# Side-chain swaps in a nanobody against a bacterial DUF6883 domain-containing protein

Target, a bacterial DUF6883 domain-containing protein: MSLDYIFKPGADHGKNVVFESLGYTADDSATLSEIWQTQAAQKYANGDFTLGKADQYGQRINIEIALPGKGGASRQTSYLQSGWMIQPDGSLKLNTPFSGFTRSRP

Starting nanobody: EVQLVESGGGLVQAGGSLRLSCAASGFIVRDYMMGWYRQAPGKQRVVVASIYIRGITLYPDSVKGRFTISRDNAKNTVYLQMNSLKPEDTAVYYCAKGDGYSWSSFDHWGQGTQVTVSS

Predicted starting complex, target first:
């Protein structure tokens, strides 16, 4: 899984603003990927997710990611809804790294 | 060593019921996501039931309401109760263990047990 696309020129710029407000930049793509993978894997195995729409591609689920701020934002933690797909073979695939906040923003 | 041994498969008429068992050794089933897969000839192996560590269960629409996954932690065993069976349910059924770090979901499977549903 790669989150490089969030910071690429011409990408969905609305999403990069969220990550940049917490002190993350393109250089942090690998760190963000690790945070998403680690938290999603643990929460998925626990059943700590909500259900989304299901169709022939699989069952969509939402997983809350706790993202601590970096640098000047390091005392902030934001809670982001991420969208995933449980595929018919049981594997978990990231659909969107951010679809909204799950809690009030600090 | 992780081992999963499925049993309880067989031939059953459409509309009938069957209960599969999965005896696990080398790990504690309560600590892992567990699941049942099936594979019909020439088809991909697909998940038909999952039970998560906290006890939540999920099913695809094709079996929802007919299949029930459960676990007996004292026996270290996972079950699949299959009701209202259809010829389309004919497949080899596999018990599967999650890996605890689950971006890849399941890391061990048993040898499988054949279920054949006659019309």
């Amino acid at each position: 899984m790669s989150l490089d696309y969030i910071f690429k020129p011409g990408a969905d710029h609305g999403k990069n603003v969220v990550f940049e407000s917490l002190g993350y930049t393109a250089d942090d793509s690998a760190t963000l990927s690790e945070i998403w993978q680690t938290q999603a894997a643990q929460k998925y195995a626990n059943g700590d997710f909500t259900l989304g729409k299901a169709d022939q591609y699989g069952q969509r689920i939402n997983i809350e990611i706790a993202l601590p701020g970096k640098g000047g934002a390091s005392r902030q933690t934001s809670y982001l809804q991420s969208g995933w797909m449980i595929q018919p073979d049981g594997s978990l695939k990231l659909n969107t790294p951010f679809s909204g906040f799950t809690r009030s923003r600090p | 060593e992780v081992q999963l041994v499925e049993s309880g498969g067989g031939l059953v008429q459409a509309g009938g019921s069957l209960r599969l068992s999965c005896a696990a050794s080398g790990f504690i089933v309560r600590d892992y996501m567990m699941g049942w897969y099936r594979q019909a000839p020439g088809k991909q192996r697909v998940v038909v039931a999952s039970i998560y560590i906290r006890g939540i269960t999920l099913y695809p629409d094709s079996v929802k309401g007919r299949f029930t996954i459960s676990r007996d932690n004292a026996k270290n065993t996972v079950y699949l109760q299959m009701n209202s069976l259809k010829p389309e349910d004919t497949a080899v059924y596999y018990c599967a263990k999650g890996d605890g770090y689950s971006w890849s979901s399941f890391d061990h499977w048993g040898q499988g047990t054949q279920v054949t549903v006659s019309s």

The site comprised a helix and adjoining residues, from target Gln37 to Leu51, and a loop region around target Pro88 to Gly90. The nanobody's three binding loops (CDRs) met the first part, while its framework and CDR3 reached the second. All structures and changes in binding were computed, and none was measured at the bench.

Residues are numbered sequentially along each chain, without an antibody numbering scheme. Every swap was made in the nanobody, starting from the best design so far, called the parent.

## CDR3 and CDR2 along the target helix

Trial 1 swapped Ser102 to Leu in CDR3, where the serine grazed target Ala41. With leucine, predicted binding came out far weaker than for the parent. The variant could not be placed reliably, perhaps because leucine was too bulky to sit beside the helix.

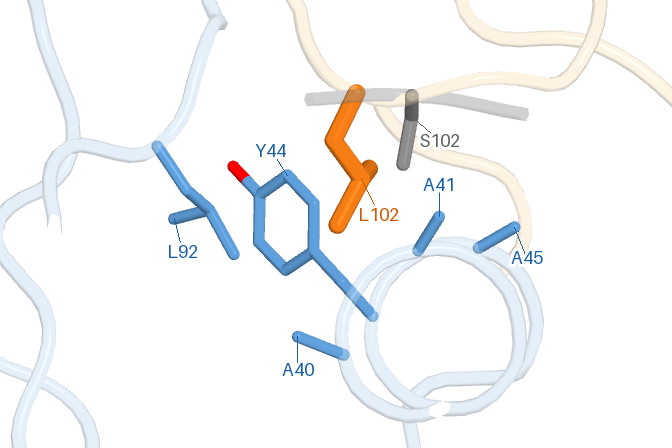
Ser102 to Leu, with the old side chain in gray, the new one in orange, and target Ala40, Ala41, Tyr44, Ala45 and Leu92 in blue. Throughout, dashed lines are the polar contacts of just the one model drawn; only those that persist from model to model count as bonds in the text.

Trial 2 swapped Tyr52 to Leu in CDR2. The tyrosine hydrogen-bonded to target Tyr44 and lay against target Tyr44, Ala45, Gly47 and Phe49. The swap was predicted to be strongly detrimental. No dependable complex emerged, suggesting that a branched side chain could not replace the ring's broad, flat face.

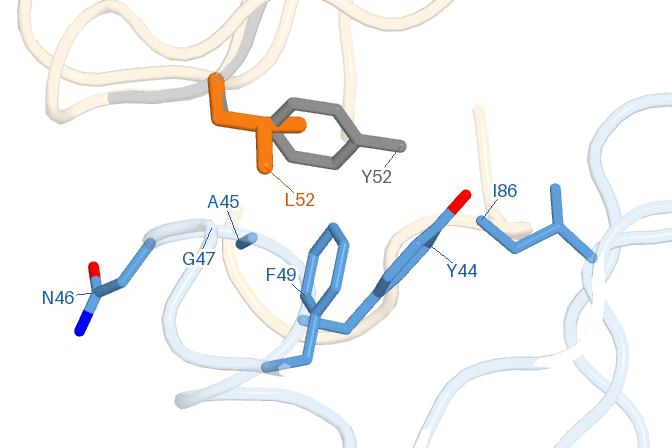
Tyr52 to Leu, overlaid on the parent's pose near target Tyr44, Ala45, Gly47 and Phe49.

Trial 3 swapped Ile56 to Thr, at a CDR2 position resting on target Gly47. The threonine form was predicted to perform better than the parent and was carried forward. Thr56 only brushed target Gly47, and the hydrogen bond from nanobody Tyr52 to target Tyr44 disappeared. These contacts did not explain the gain, although a polar residue may have suited the target's loop backbone better.

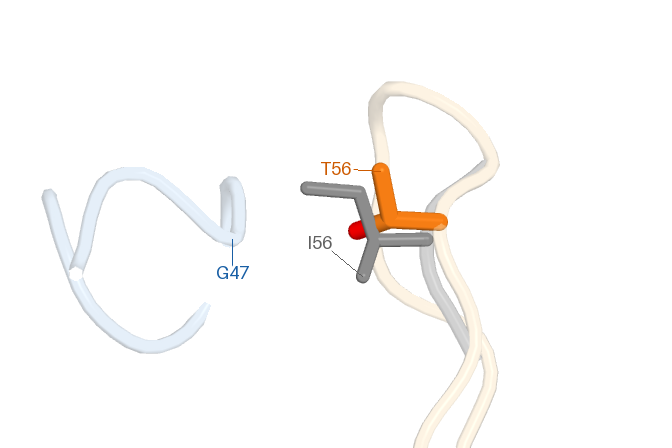
Ile56 to Thr beside target Gly47.

## CDR1 and the neighbouring loops

Trial 4 swapped Met33 to Ile in CDR1, where methionine leaned on target Tyr44 and Ala45. With isoleucine, modelled binding was far weaker than for the parent. The binding geometry became uncertain. Isoleucine branches next to the backbone and may have fitted poorly where flexible methionine could adapt.

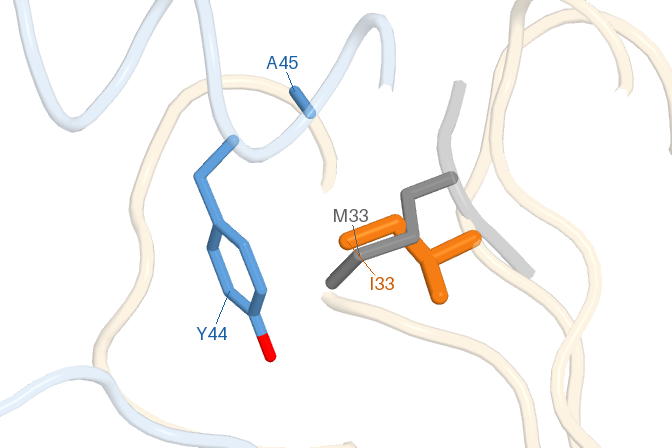
Met33 to Ile beside target Tyr44 and Ala45.

Trial 5 swapped Ser102 to Thr, revisiting the light contact with target Ala41. The computed verdict was strongly detrimental. No reliable pose was found, leaving no contacts to explain why an added methyl group mattered so much.

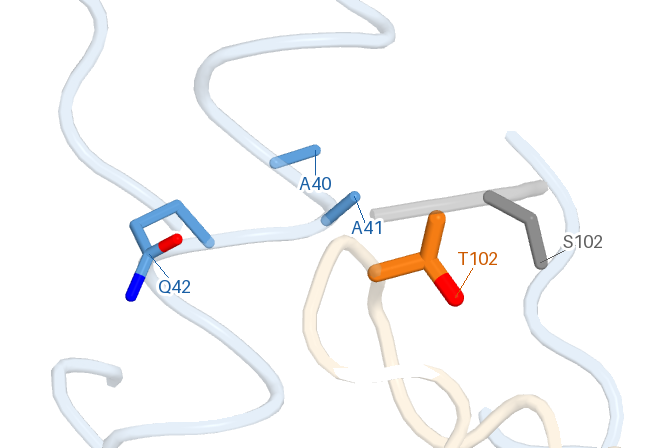
Ser102 to Thr, overlaid on the parent's pose near target Ala40, Ala41 and Gln42.

Trial 6 combined Arg30 to Ser with Met33 to Leu, both in CDR1. The arginine had no persistent target contact, while the methionine touched target Tyr44 and Ala45. This form was expected to perform far worse than the parent. Its placement on the target was unresolved, and the loss could not be assigned to either swap alone.

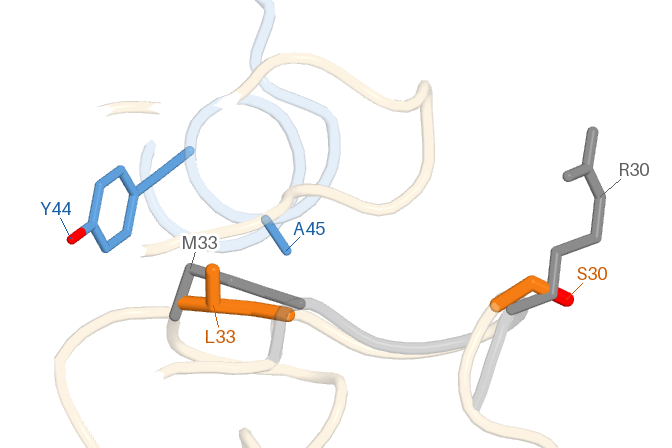
The variant with Met33 to Leu and Arg30 to Ser, overlaid on the parent's pose near target Tyr44 and Ala45.

Trial 7 combined Met33 to Leu with Thr56 to Asn. The methionine lay against target Tyr44 and Ala45, and the threonine skimmed target Gly47. With both swaps, predicted binding came out stronger than for the parent, and both were kept. Leu33 preserved the methionine's contacts, while Asn56 gained a hydrogen bond to the backbone of target Gly47. The amide's longer reach plausibly helped, although neither swap was isolated. Leucine's acceptability here cast suspicion on the loss of nanobody Arg30 in trial 6, but position 56 also differed between those variants.

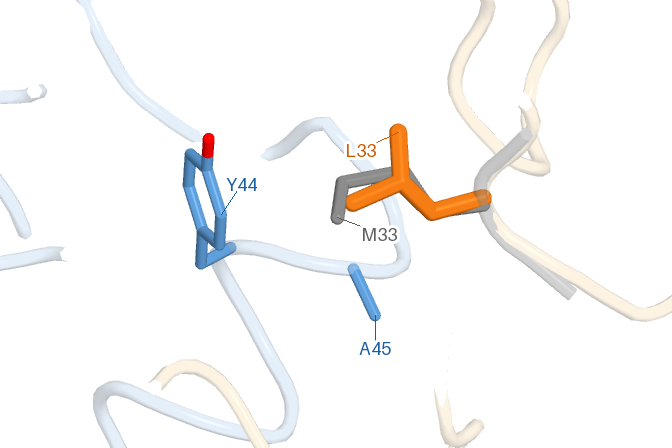
Met33 to Leu beside target Tyr44 and Ala45.

## CDR2 at the end of the helix

Trial 8 swapped Tyr52 to Leu in the new parent, where the tyrosine again hydrogen-bonded to target Tyr44 and covered target Tyr44, Ala45, Gly47 and Phe49. The predicted effect was severely detrimental. No trustworthy complex formed, so the swaps at nanobody positions 33 and 56 apparently could not compensate.

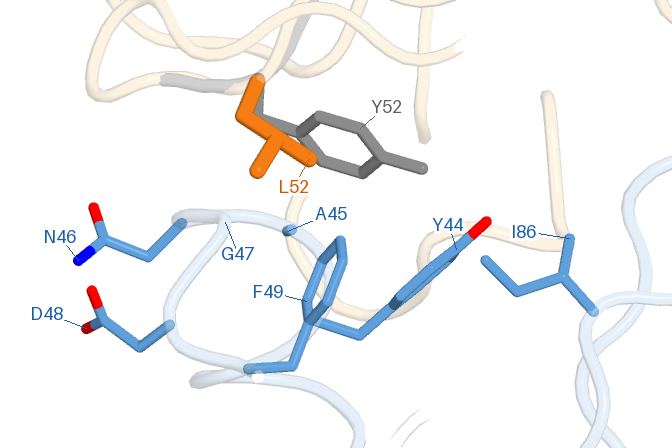
Tyr52 to Leu, overlaid on the parent's pose near target Tyr44 through Phe49 and Ile86.

Trial 9 swapped Tyr52 to Lys at the same patch. The lysine form was modelled as performing far worse than the parent and had no well-defined placement. Lysine is long but flexible, and it would probably have brought a charge onto a largely nonpolar surface.

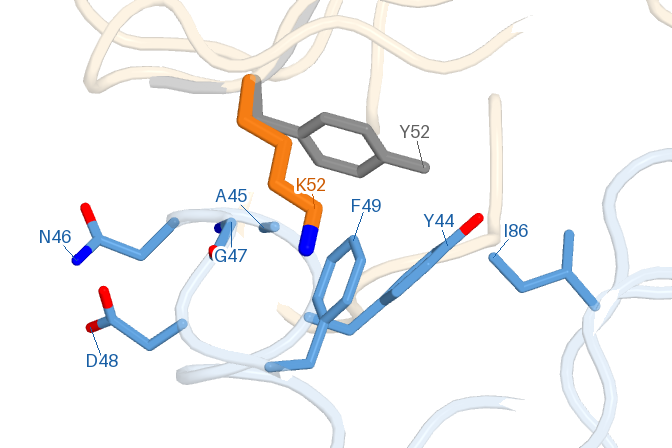
Tyr52 to Lys, overlaid on the parent's pose near target Tyr44 through Phe49 and Ile86.

## CDR3 and the patch around target Tyr44

Trial 10 swapped Ser102 to Val, replacing the serine that grazed target Ala41. With valine, computed binding came out stronger than for the parent, and the swap was retained. Val102 made no lasting target contact, so direct interactions did not account for the gain. A compact nonpolar residue may have shaped CDR3 more favorably than larger leucine or polar threonine, although those were tried in earlier parents.

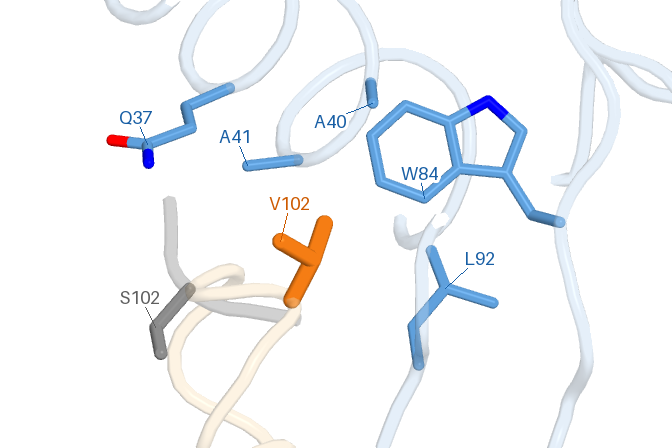
Ser102 to Val, with the earlier nanobody overlaid on the variant's pose near target Gln37, Ala40, Ala41, Trp84 and Leu92.

Trial 11 swapped Tyr52 to Leu with Val102 in place. The tyrosine still held its hydrogen bond to target Tyr44 and its surrounding contacts. The modelled verdict was strongly detrimental. Once more the complex was poorly defined, consistent with a need for the ring in each background tried.

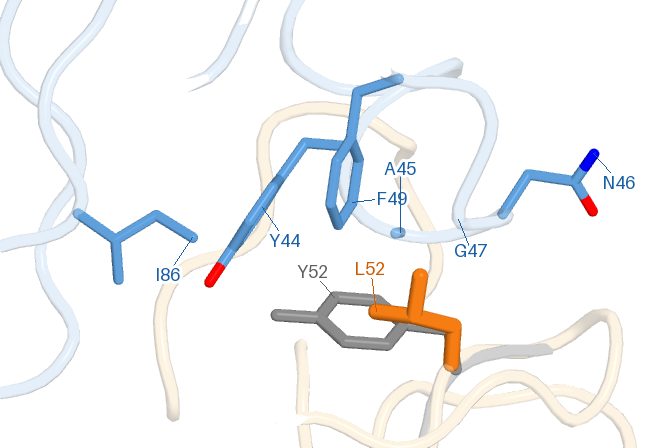
Tyr52 to Leu, overlaid on the parent's pose near target Tyr44, Ala45, Gly47 and Phe49.

Trial 12 swapped Ser105 to Leu in CDR3, where serine hydrogen-bonded to the backbone of target Gly90. The leucine form was predicted to perform on a par with the parent and was not adopted. Leu105 lost that bond and found no stable contact in its place, suggesting that the bond contributed little.

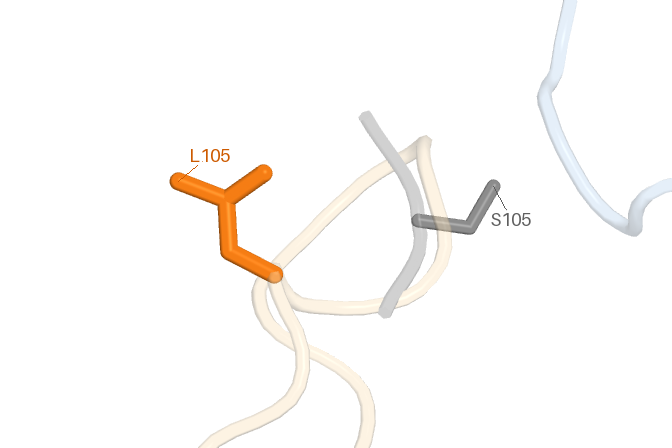
Ser105 to Leu, with the earlier nanobody overlaid on the variant's pose.

Trial 13 swapped Val102 to Gly, removing a side chain that had no consistent target contact. With glycine, expected binding was far weaker than for the parent. Gly102 lightly touched target Ala41, and nanobody Asn56 lost its hydrogen bond to target Gly47. Glycine may have loosened CDR3 enough to shift the nanobody's seating.

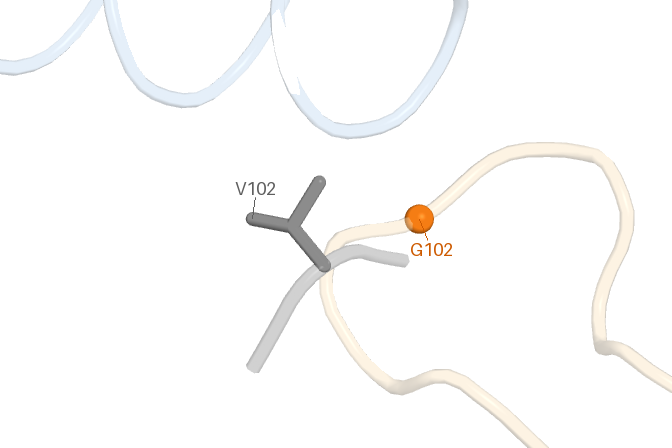
Val102 to Gly, with the earlier nanobody overlaid on the variant's pose.

## CDR2 and the target loop from Gly47 to Phe49

Trial 14 swapped Tyr52 to Phe, removing the hydroxyl from the residue that hydrogen-bonded to target Tyr44 and covered the adjoining patch. The swap was predicted to be inconsequential, and the parent stayed. Phe52 lay against target Tyr44, Gly47 and Phe49, without the hydrogen bond or the contact with target Ala45. Alongside the leucine and lysine results, this implied that the aromatic ring mattered more than the hydroxyl.

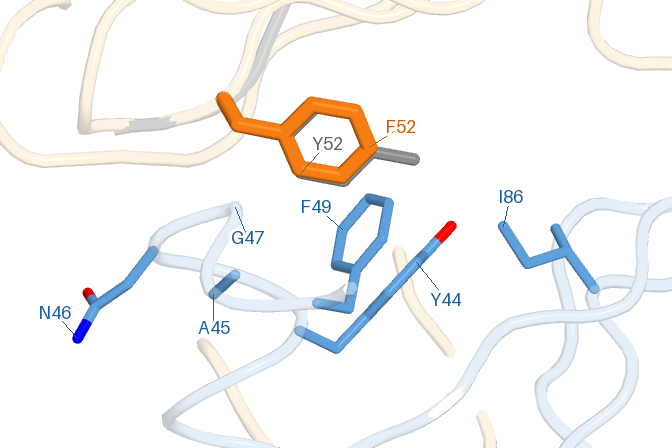
Tyr52 to Phe near target Tyr44, Ala45, Gly47 and Phe49.

Trial 15 swapped Arg54 to Lys in CDR2. The arginine made a backbone-to-backbone hydrogen bond with target Asn46, a hydrogen bond to the backbone of target Gly47 and a salt bridge with target Asp48. The lysine form was computed to perform about as well as the parent, which was retained. Lys54 kept these interactions and also rested on target Gly47, so either long, positive side chain appeared to serve.

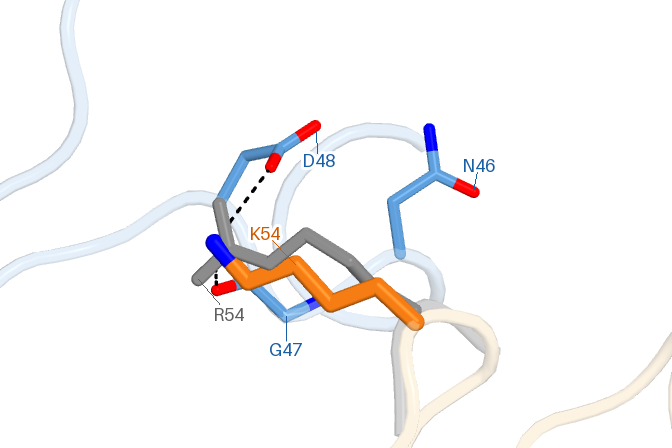
Arg54 to Lys beside target Asn46, Gly47 and Asp48.

Trial 16 swapped Arg54 to Tyr, at the same contacts with target Asn46, Gly47 and Asp48. With tyrosine, predicted binding came out far weaker than for the parent. No credible pose was obtained. The neutral ring could not form the salt bridge and may also have fitted the loop poorly.

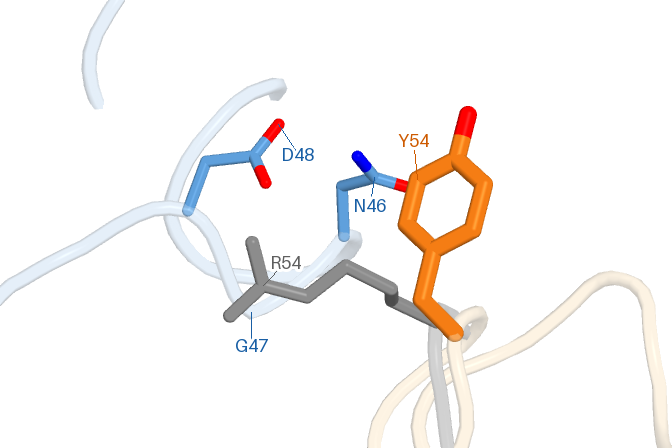
Arg54 to Tyr, overlaid on the parent's pose near target Asn46, Gly47 and Asp48.

## The interface as a whole

The best design came from trial 10 and was predicted to bind far better than the start. Its net swaps were Met33 to Leu, Ile56 to Asn and Ser102 to Val.

Final nanobody: EVQLVESGGGLVQAGGSLRLSCAASGFIVRDYLMGWYRQAPGKQRVVVASIYIRGNTLYPDSVKGRFTISRDNAKNTVYLQMNSLKPEDTAVYYCAKGDGYVWSSFDHWGQGTQVTVSS

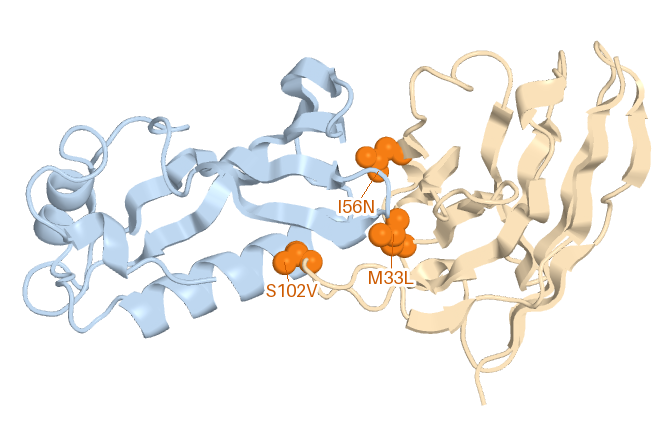
The final complex, with the target in pale blue, the nanobody in pale orange and the side chains that differ from the start as orange spheres.

Against this target, the predictions favored a CDR2 with an aromatic ring at position 52 over target Tyr44, Gly47 and Phe49, and Arg or Lys at position 54 opposite target Asp48. They also favored a small polar residue at nanobody position 56, where Asn reached the backbone of target Gly47. In the other CDRs, the best design had Leu33 against the target helix and compact, nonpolar Val102, whose benefit seemed indirect.

Nanobody Tyr37, Val46 and Val47 met target Pro88 and Asp89, and nanobody Ile53, Leu58 and Trp103 added further contacts, but none of these was varied. Position 105 tolerated leucine. The predictions argued against Leu or Lys at nanobody position 52, Tyr at 54, Ile at 33, and Gly, Thr or Leu at 102, and suggested caution in replacing Arg30.